# Mutating an antibody Fv against a Bordetella exported protein

Target, an exported protein from Bordetella: MLRPIATALFAMAALPAQSDPISIKPGQAAVLVSYYELRGCQALAAPRLRLTQTATLGKATVVGSKHTISASGHCGHINAPVAQVIYRADKTGRERISWETRFQTRGRAPETGSADIIVLP

Starting Fv: VH: QVQLVQSGAEVKKPGSSVKVSCKASGYTFTDHSMHWVRQAPGQGLEWIGVINPYNGKTAYNQKFKGRATITADKSTSTAYMELSSLRSEDTAVYYCARARDHMTEVINLLDVWGQGTLVTVSS VL: QIQLTQSPSSLSASVGDRVTITCSASSSLIQIYWYQQKPGKAPKAWIYKSFNLESGVPSRFSGSGSGTDYTLTISSLQPEDFATYYCQQGGGGDWTFGGGTKVEIK

Predicted starting complex, target first:
Amino acid sequence: MLRPIATALFAMAALPAQSDPISIKPGQAAVLVSYYELRGCQALAAPRLRLTQTATLGKATVVGSKHTISASGHCGHINAPVAQVIYRADKTGRERISWETRFQTRGRAPETGSADIIVLP
Amino acid sequence: QVQLVQSGAEVKKPGSSVKVSCKASGYTFTDHSMHWVRQAPGQGLEWIGVINPYNGKTAYNQKFKGRATITADKSTSTAYMELSSLRSEDTAVYYCARARDHMTEVINLLDVWGQGTLVTVSS
Amino acid sequence: QIQLTQSPSSLSASVGDRVTITCSASSSLIQIYWYQQKPGKAPKAWIYKSFNLESGVPSRFSGSGSGTDYTLTISSLQPEDFATYYCQQGGGGDWTFGGGTKVEIK
Repeated sequence: MLRPIATALFAMAALPAQSDPISIKPGQAAVLVSYYELRGCQALAAPRLRLTQTATLGKATVVGSKHTISASGHCGHINAPVAQVIYRADKTGRERISWETRFQTRGRAPETGSADIIVLP
Repeated sequence: QVQLVQSGAEVKKPGSSVKVSCKASGYTFTDHSMHWVRQAPGQGLEWIGVINPYNGKTAYNQKFKGRATITADKSTSTAYMELSSLRSEDTAVYYCARARDHMTEVINLLDVWGQGTLVTVSS
Repeated sequence: QIQLTQSPSSLSASVGDRVTITCSASSSLIQIYWYQQKPGKAPKAWIYKSFNLESGVPSRFSGSGSGTDYTLTISSLQPEDFATYYCQQGGGGDWTFGGGTKVEIK
């Protein structure tokens, strides 16, 4: 008599990844994310980032880097254009920065990302 | 629990070779690149190279190209680093370290390290 | 190959002091990584993507910077923070480490 094995696929597929809050002080800057895009192992233009929830305790900006060097484990070392979200803290408190990522690869759905910020005194 | 366990300390003569092993457990071995880093006594960290265990592709610090050979055995989840033509300057602790990997985000972090293997090169 | 220059190479400070370590790159980087190493032990991943603390890292640690200039700050130094701190970059060439900054109790 074979017993069906219950899978945990539902739980693994349903839960979004969460990152720890980022602790920072006024006057400091932090790179929240840096994204690149490959076709196979060939670099494409960086994904396009758009802030969907921006800073109120500081300033969040989107920066494209033309001097960016990146590596991919499966592709070895490659150079790729990178798009970044950079946060500069000004006032103490807590906030969330959110963005949408649109990829160069046709047919790849946009993704959302966020970072929780704690600006310490 | 993710763990990297390295082979034991070795004493070698100049001109010989050493092969250090690094056994991985607690994760899918082929999902993460494996790096080798060394540290001479009282000195900083020096990157030797990397292997992608899925396809065997390697890259080396130019300083070690021609002397270092990094390999991996998928069936035993074990990475190896061999250094040939040993000199006294090669006396160091040799570490294996796992790279954290991500499909679209740049993350170049060595998030798990082996305990280190002391290689002493002396006459 | 991108060179990372850490400053200072060593420092002596009292418990409770604010400590700042710098890492300067020979060319612009997208981000940097930090490791803590205690004597006789392997390095531990400490800060990733310039400012993100690894799990278990106390909130008195922070990282910042962009381009060629990066910092690691300890807001109130504790006895367990005595270690050597290394910055590292990993991009389209050889991976490189800074020379290290040894933090000692005065």

The site comprised target strands, including residues 27–35 and 67–69, and neighbouring loops carrying Y36, S70–H77 and F103. Binder residues take the prefix H: (heavy) or L: (light), and target residues have none. Numbering is sequential along each chain, not by an antibody scheme.

All structures were predicted, and the binding outcomes were computed from them rather than measured. Each round mutated the baseline, meaning the best design so far. The starting Fv could not be placed reliably on the target.

## Round 1: H:N108S + L:Q31Y + L:F51Y

Introducing H:N108S + L:Q31Y + L:F51Y lowered predicted affinity. The mutations shortened a polar CDR-H3 side chain and put tyrosines in CDR-L1 and CDR-L2. Neither design docked convincingly, so no contact could explain the loss.

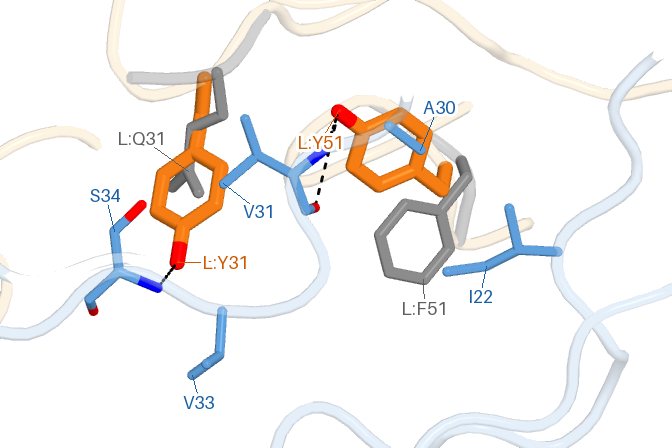
L:F51Y and L:Q31Y near target I22, A30, V31 and S34, with the old binder laid onto the new pose (old side chains gray, new orange, target blue). Dashes in these pictures mark polar contacts in a single prediction; the description keeps to bonds found in a majority of the models.

## Round 2: L:W95S

In summary, L:W95S was a predicted setback. Serine removed a broad aromatic surface from CDR-L3, which may have mattered, although the binding geometry was uncertain before and after.

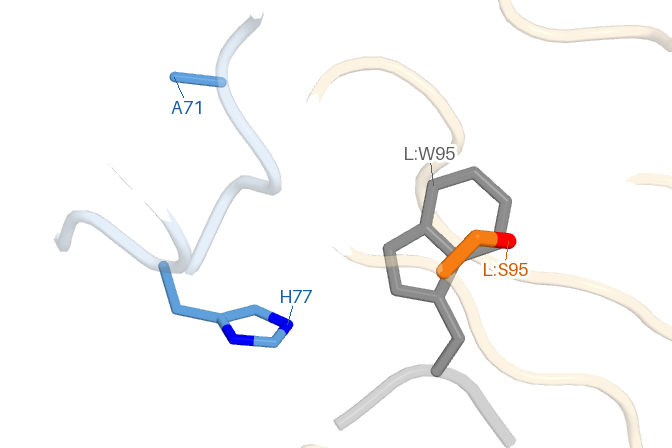
L:W95S with target A71 and H77.

## Round 3: H:T104R + L:I30L

H:T104R + L:I30L had essentially no effect on modelled binding. A long, positive side chain in CDR-H3 and a conservative swap in CDR-L1 left the pose unsettled, and the pair was not kept.

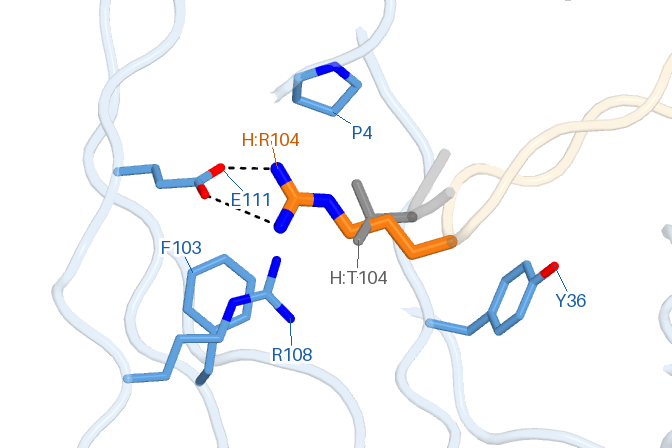
H:T104R with target Y36, F103, R108 and E111.

## Round 4: H:V106H

The short version for H:V106H was a prediction of worse binding. A small hydrophobic CDR-H3 residue became a larger, polar ring, but neither model offered trustworthy contacts.

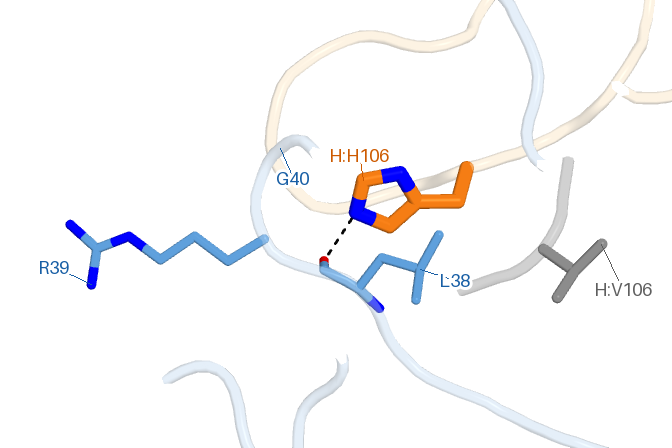
H:V106H near target L38, R39 and G40, with the old binder laid onto the new pose.

## Round 5: H:E105N

The Fv carrying H:E105N underperformed the baseline in predicted binding. This CDR-H3 side chain lost both length and negative charge, and the unresolved poses gave no clue which mattered.

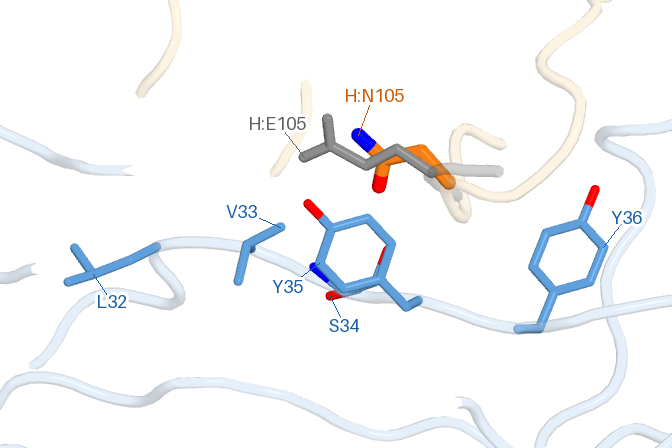
H:E105N beside target L32 through Y36.

## Round 6: L:K49V + L:G90V + L:G92L

L:K49V + L:G90V + L:G92L weakened computed binding. CDR-L2 lost a positive charge and two CDR-L3 glycines became hydrophobic residues, still without a dependable pose. No single mutation could be blamed, and the starting Fv remained the baseline.

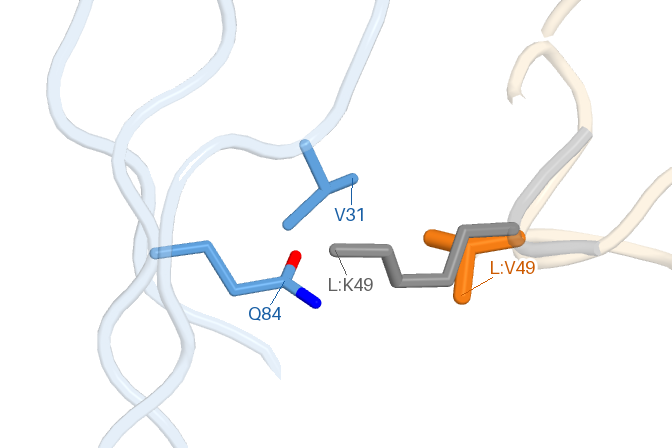
L:K49V near target V31 and Q84, with the old binder laid onto the new pose.

## Round 7: L:G90I

Introducing L:G90I greatly raised predicted affinity, and this variant became the baseline. The Fv now had a defined pose, yet the CDR-L3 isoleucine only grazed target H67 and T68, too little contact to explain the gain.

Replacing flexible glycine with a branched residue may have steadied the loop. If so, the similar valine in round 6 was either insufficient or offset by its companion mutations.

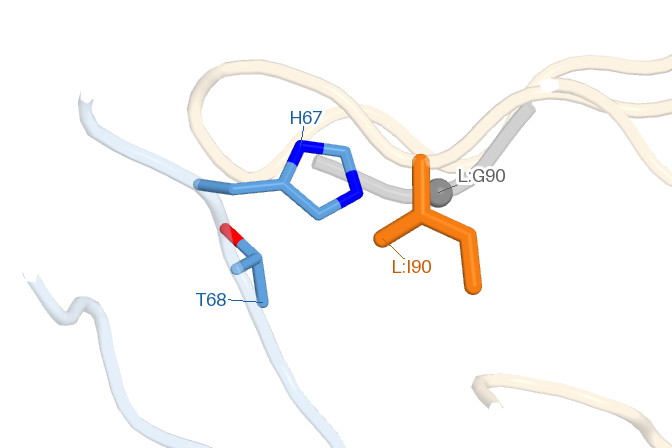
L:G90I near target H67 and T68, with the old binder laid onto the new pose.

## Round 8: H:V50S + H:H102Y + H:T104M

Overall, H:V50S + H:H102Y + H:T104M was a large predicted setback. In the baseline, H:V50 of CDR-H2 rested against target H77. In CDR-H3, the backbones of H:H102 and H:T104 hydrogen-bonded to Y36, and H:T104 also touched F103. The variant no longer docked reliably. Lost packing at H77 or added bulk near Y36 could have been responsible.

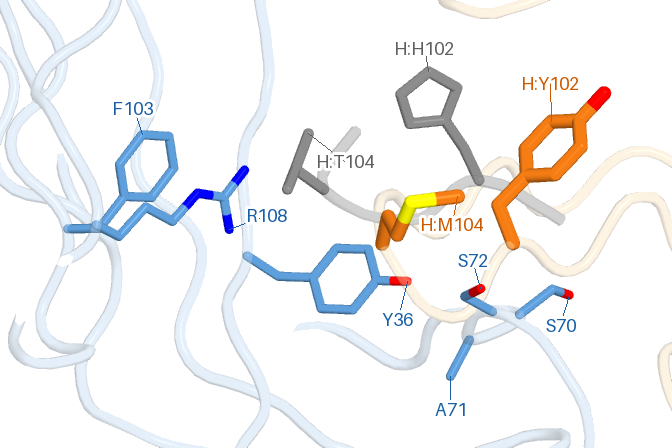
H:T104M and H:H102Y near target Y36, S72 and F103, with the variant laid onto the earlier pose.

## Round 9: H:M103R + H:V106L + L:I30F

H:M103R + H:V106L + L:I30F sharply weakened modelled binding. H:M103 had lain against target S72 and bonded to Y36 through its own backbone. H:V106 had paired backbones with S34 while nestling among S34, I69 and V82, and L:I30 had contacted H67 and Q84. All three replacements were larger, so crowding may explain why the pose became uncertain.

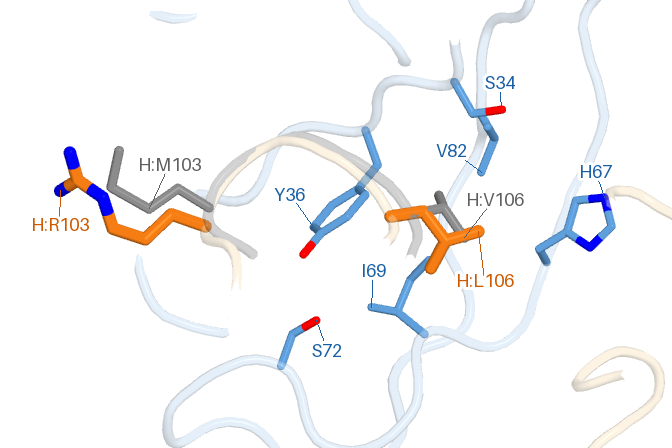
H:V106L and H:M103R with target S34, Y36, I69, S72 and V82.

## Round 10: H:H102N

In short, H:H102N was expected to bind worse. The hydrogen bond from this residue's backbone to target Y36 survived, so the contacts did not explain the decline. The histidine ring may have helped shape CDR-H3.

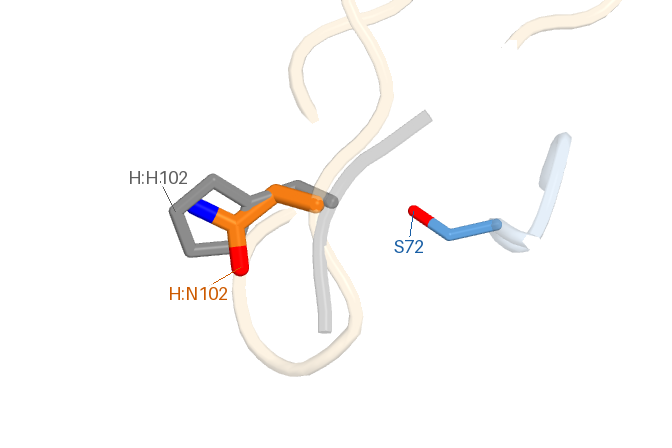
H:H102N beside target S72.

## Round 11: H:V106G + L:G91R

The Fv carrying H:V106G + L:G91R fell far below the baseline in predicted binding. Glycine removed the side chain that had sat against target S34, I69 and V82, while arginine added bulk and charge where L:G91 of CDR-L3 had just brushed H67. Either change could have cost the Fv its defined pose.

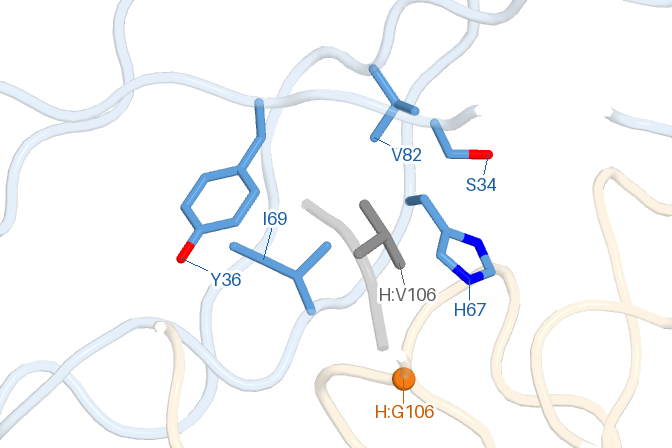
H:V106G near target S34, I69 and V82, with the variant laid onto the earlier pose.

## Round 12: H:N52S + L:L29S

H:N52S + L:L29S strengthened computed binding, and both joined L:G90I in the baseline. In CDR-H2, H:N52 had hydrogen-bonded to the backbone of target H74 and C75 and touched G76. The shorter serine kept the H74 bond and packed against C75. Position L:29 in CDR-L1 made no lasting target contact as either residue.

The pose also shifted. H:S33 paired backbones with G73, H:D101 met G73, and H:Y54 reached C41. Hydrogen bonds from H:M103 to Y36 and L:Q31 to S34 disappeared, as did the contact between H:V106 and V82. The gain may have reflected this reseating, and could not be assigned to either mutation alone.

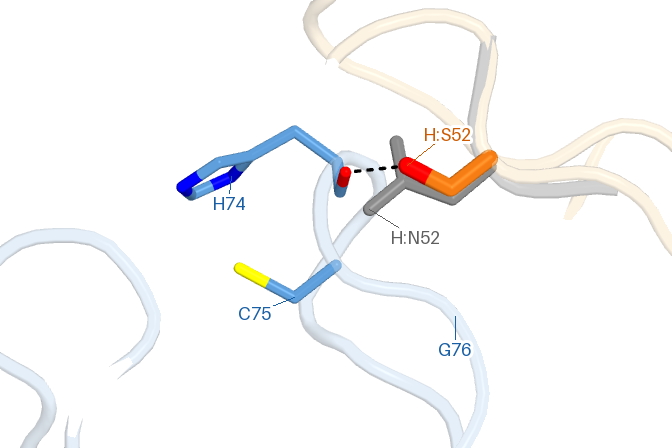
H:N52S near target H74, C75 and G76, with the old binder laid onto the new pose.

## Round 13: H:E105D + H:V106Y

Introducing H:E105D + H:V106Y lowered predicted affinity steeply. H:E105 had leaned on target Y35, and H:V106 had fitted among S34, Y36 and I69. The variant had no reliable placement. Tyrosine was plausibly too large for the valine's space, though the shorter aspartate may also have lost reach to Y35.

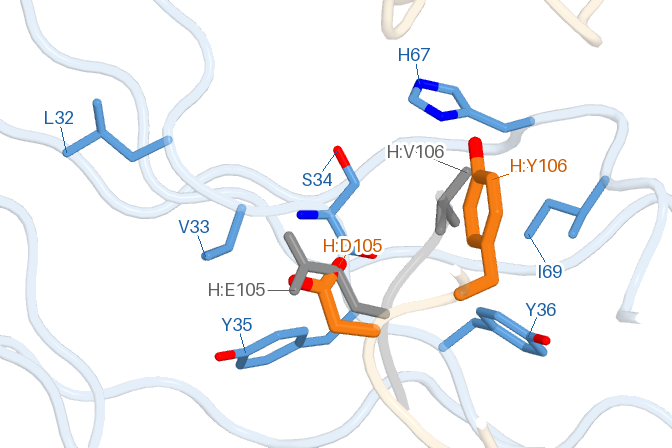
H:V106Y and H:E105D with target S34, Y35, Y36 and I69.

## Round 14: H:D101V

On balance, H:D101V was a neutral change in the predictions and was not kept. Both residues at this CDR-H3 position lay against target G73, suggesting that the charge was dispensable. H:K57 gained a hydrogen bond to the H77 backbone and H:V106 regained V82, while the contacts of H:S33 with G73, H:S52 with C75 and H:Y54 with C41 were lost.

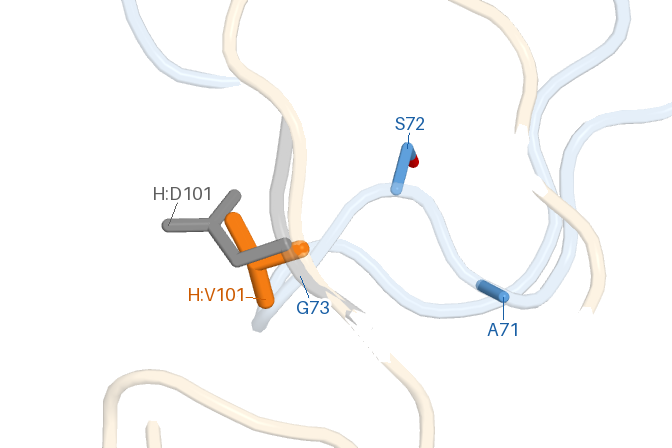
H:D101V beside target A71, S72 and G73.

## Round 15: H:N55S + H:D101V + H:E105Q

H:N55S + H:D101V + H:E105Q improved predicted binding, and all three were kept. In CDR-H2, H:N55 had skimmed target C41 and C75, whereas serine made no persistent contact. H:V101 stayed against G73. H:Q105, uncharged but as long as glutamate, retained Y35 and added V33.

Elsewhere, H:H35 gained a hydrogen bond to S70, H:H102 paired backbones with A71, and H:M103 packed against S72. The same contacts were lost as in round 14. Since H:D101V alone was neutral, the gain probably required at least one of the other mutations.

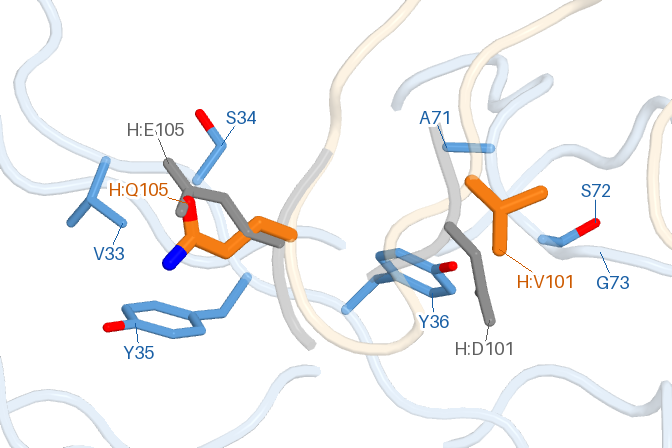
H:E105Q and H:D101V with target V33, Y35 and G73.

## The final design

The best design came from round 15 and was predicted to bind far better than the start. It carried H:N52S + H:N55S + H:D101V + H:E105Q + L:L29S + L:G90I, and its interface was modelled with confidence.

Final Fv: VH: QVQLVQSGAEVKKPGSSVKVSCKASGYTFTDHSMHWVRQAPGQGLEWIGVISPYSGKTAYNQKFKGRATITADKSTSTAYMELSSLRSEDTAVYYCARARVHMTQVINLLDVWGQGTLVTVSS VL: QIQLTQSPSSLSASVGDRVTITCSASSSSIQIYWYQQKPGKAPKAWIYKSFNLESGVPSRFSGSGSGTDYTLTISSLQPEDFATYYCQQIGGGDWTFGGGTKVEIK

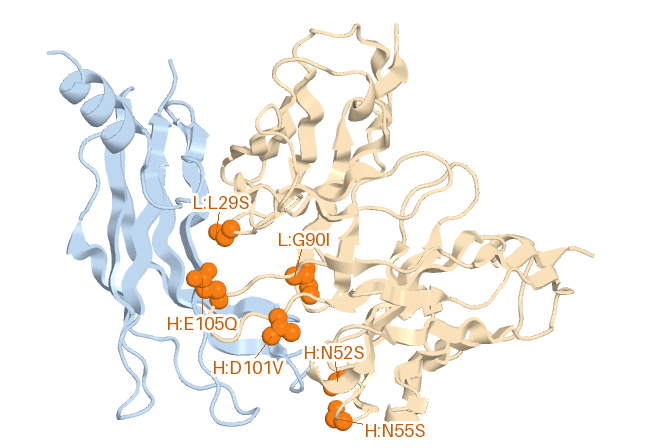
The whole final complex, with the target pale blue, the binder pale orange and side chains that differ from the start as orange spheres.

## What this target wants from a binder

The predictions favored a CDR-H3 that paired its backbone with the target's: H:V106 with S34, H:T104 with Y36 and H:H102 with A71. Compact, hydrophobic valine suited H:106, against I69 and V82. Histidine was preferred to asparagine at H:102. In the best model, H:T104 hydrogen-bonded to E111, H:Q105 reached V33 and Y35, and H:N108 bonded to the backbone of T68 and S70.

Around that loop, the models favored branched isoleucine at L:90, the clearest single gain, and aromatic L:W95 against S70 and H77. Hydrophobic H:V50 met H77, L:F51 covered I22, A30 and V31, and small, polar H:S52 bonded to the H74 backbone, though these three were only varied in combinations.

The predictions argued against glycine at L:90, serine at L:95, asparagine at H:102 or H:105, and histidine at H:106. Every combination that replaced H:V106, whether with a smaller or a larger residue, was also predicted to bind far worse.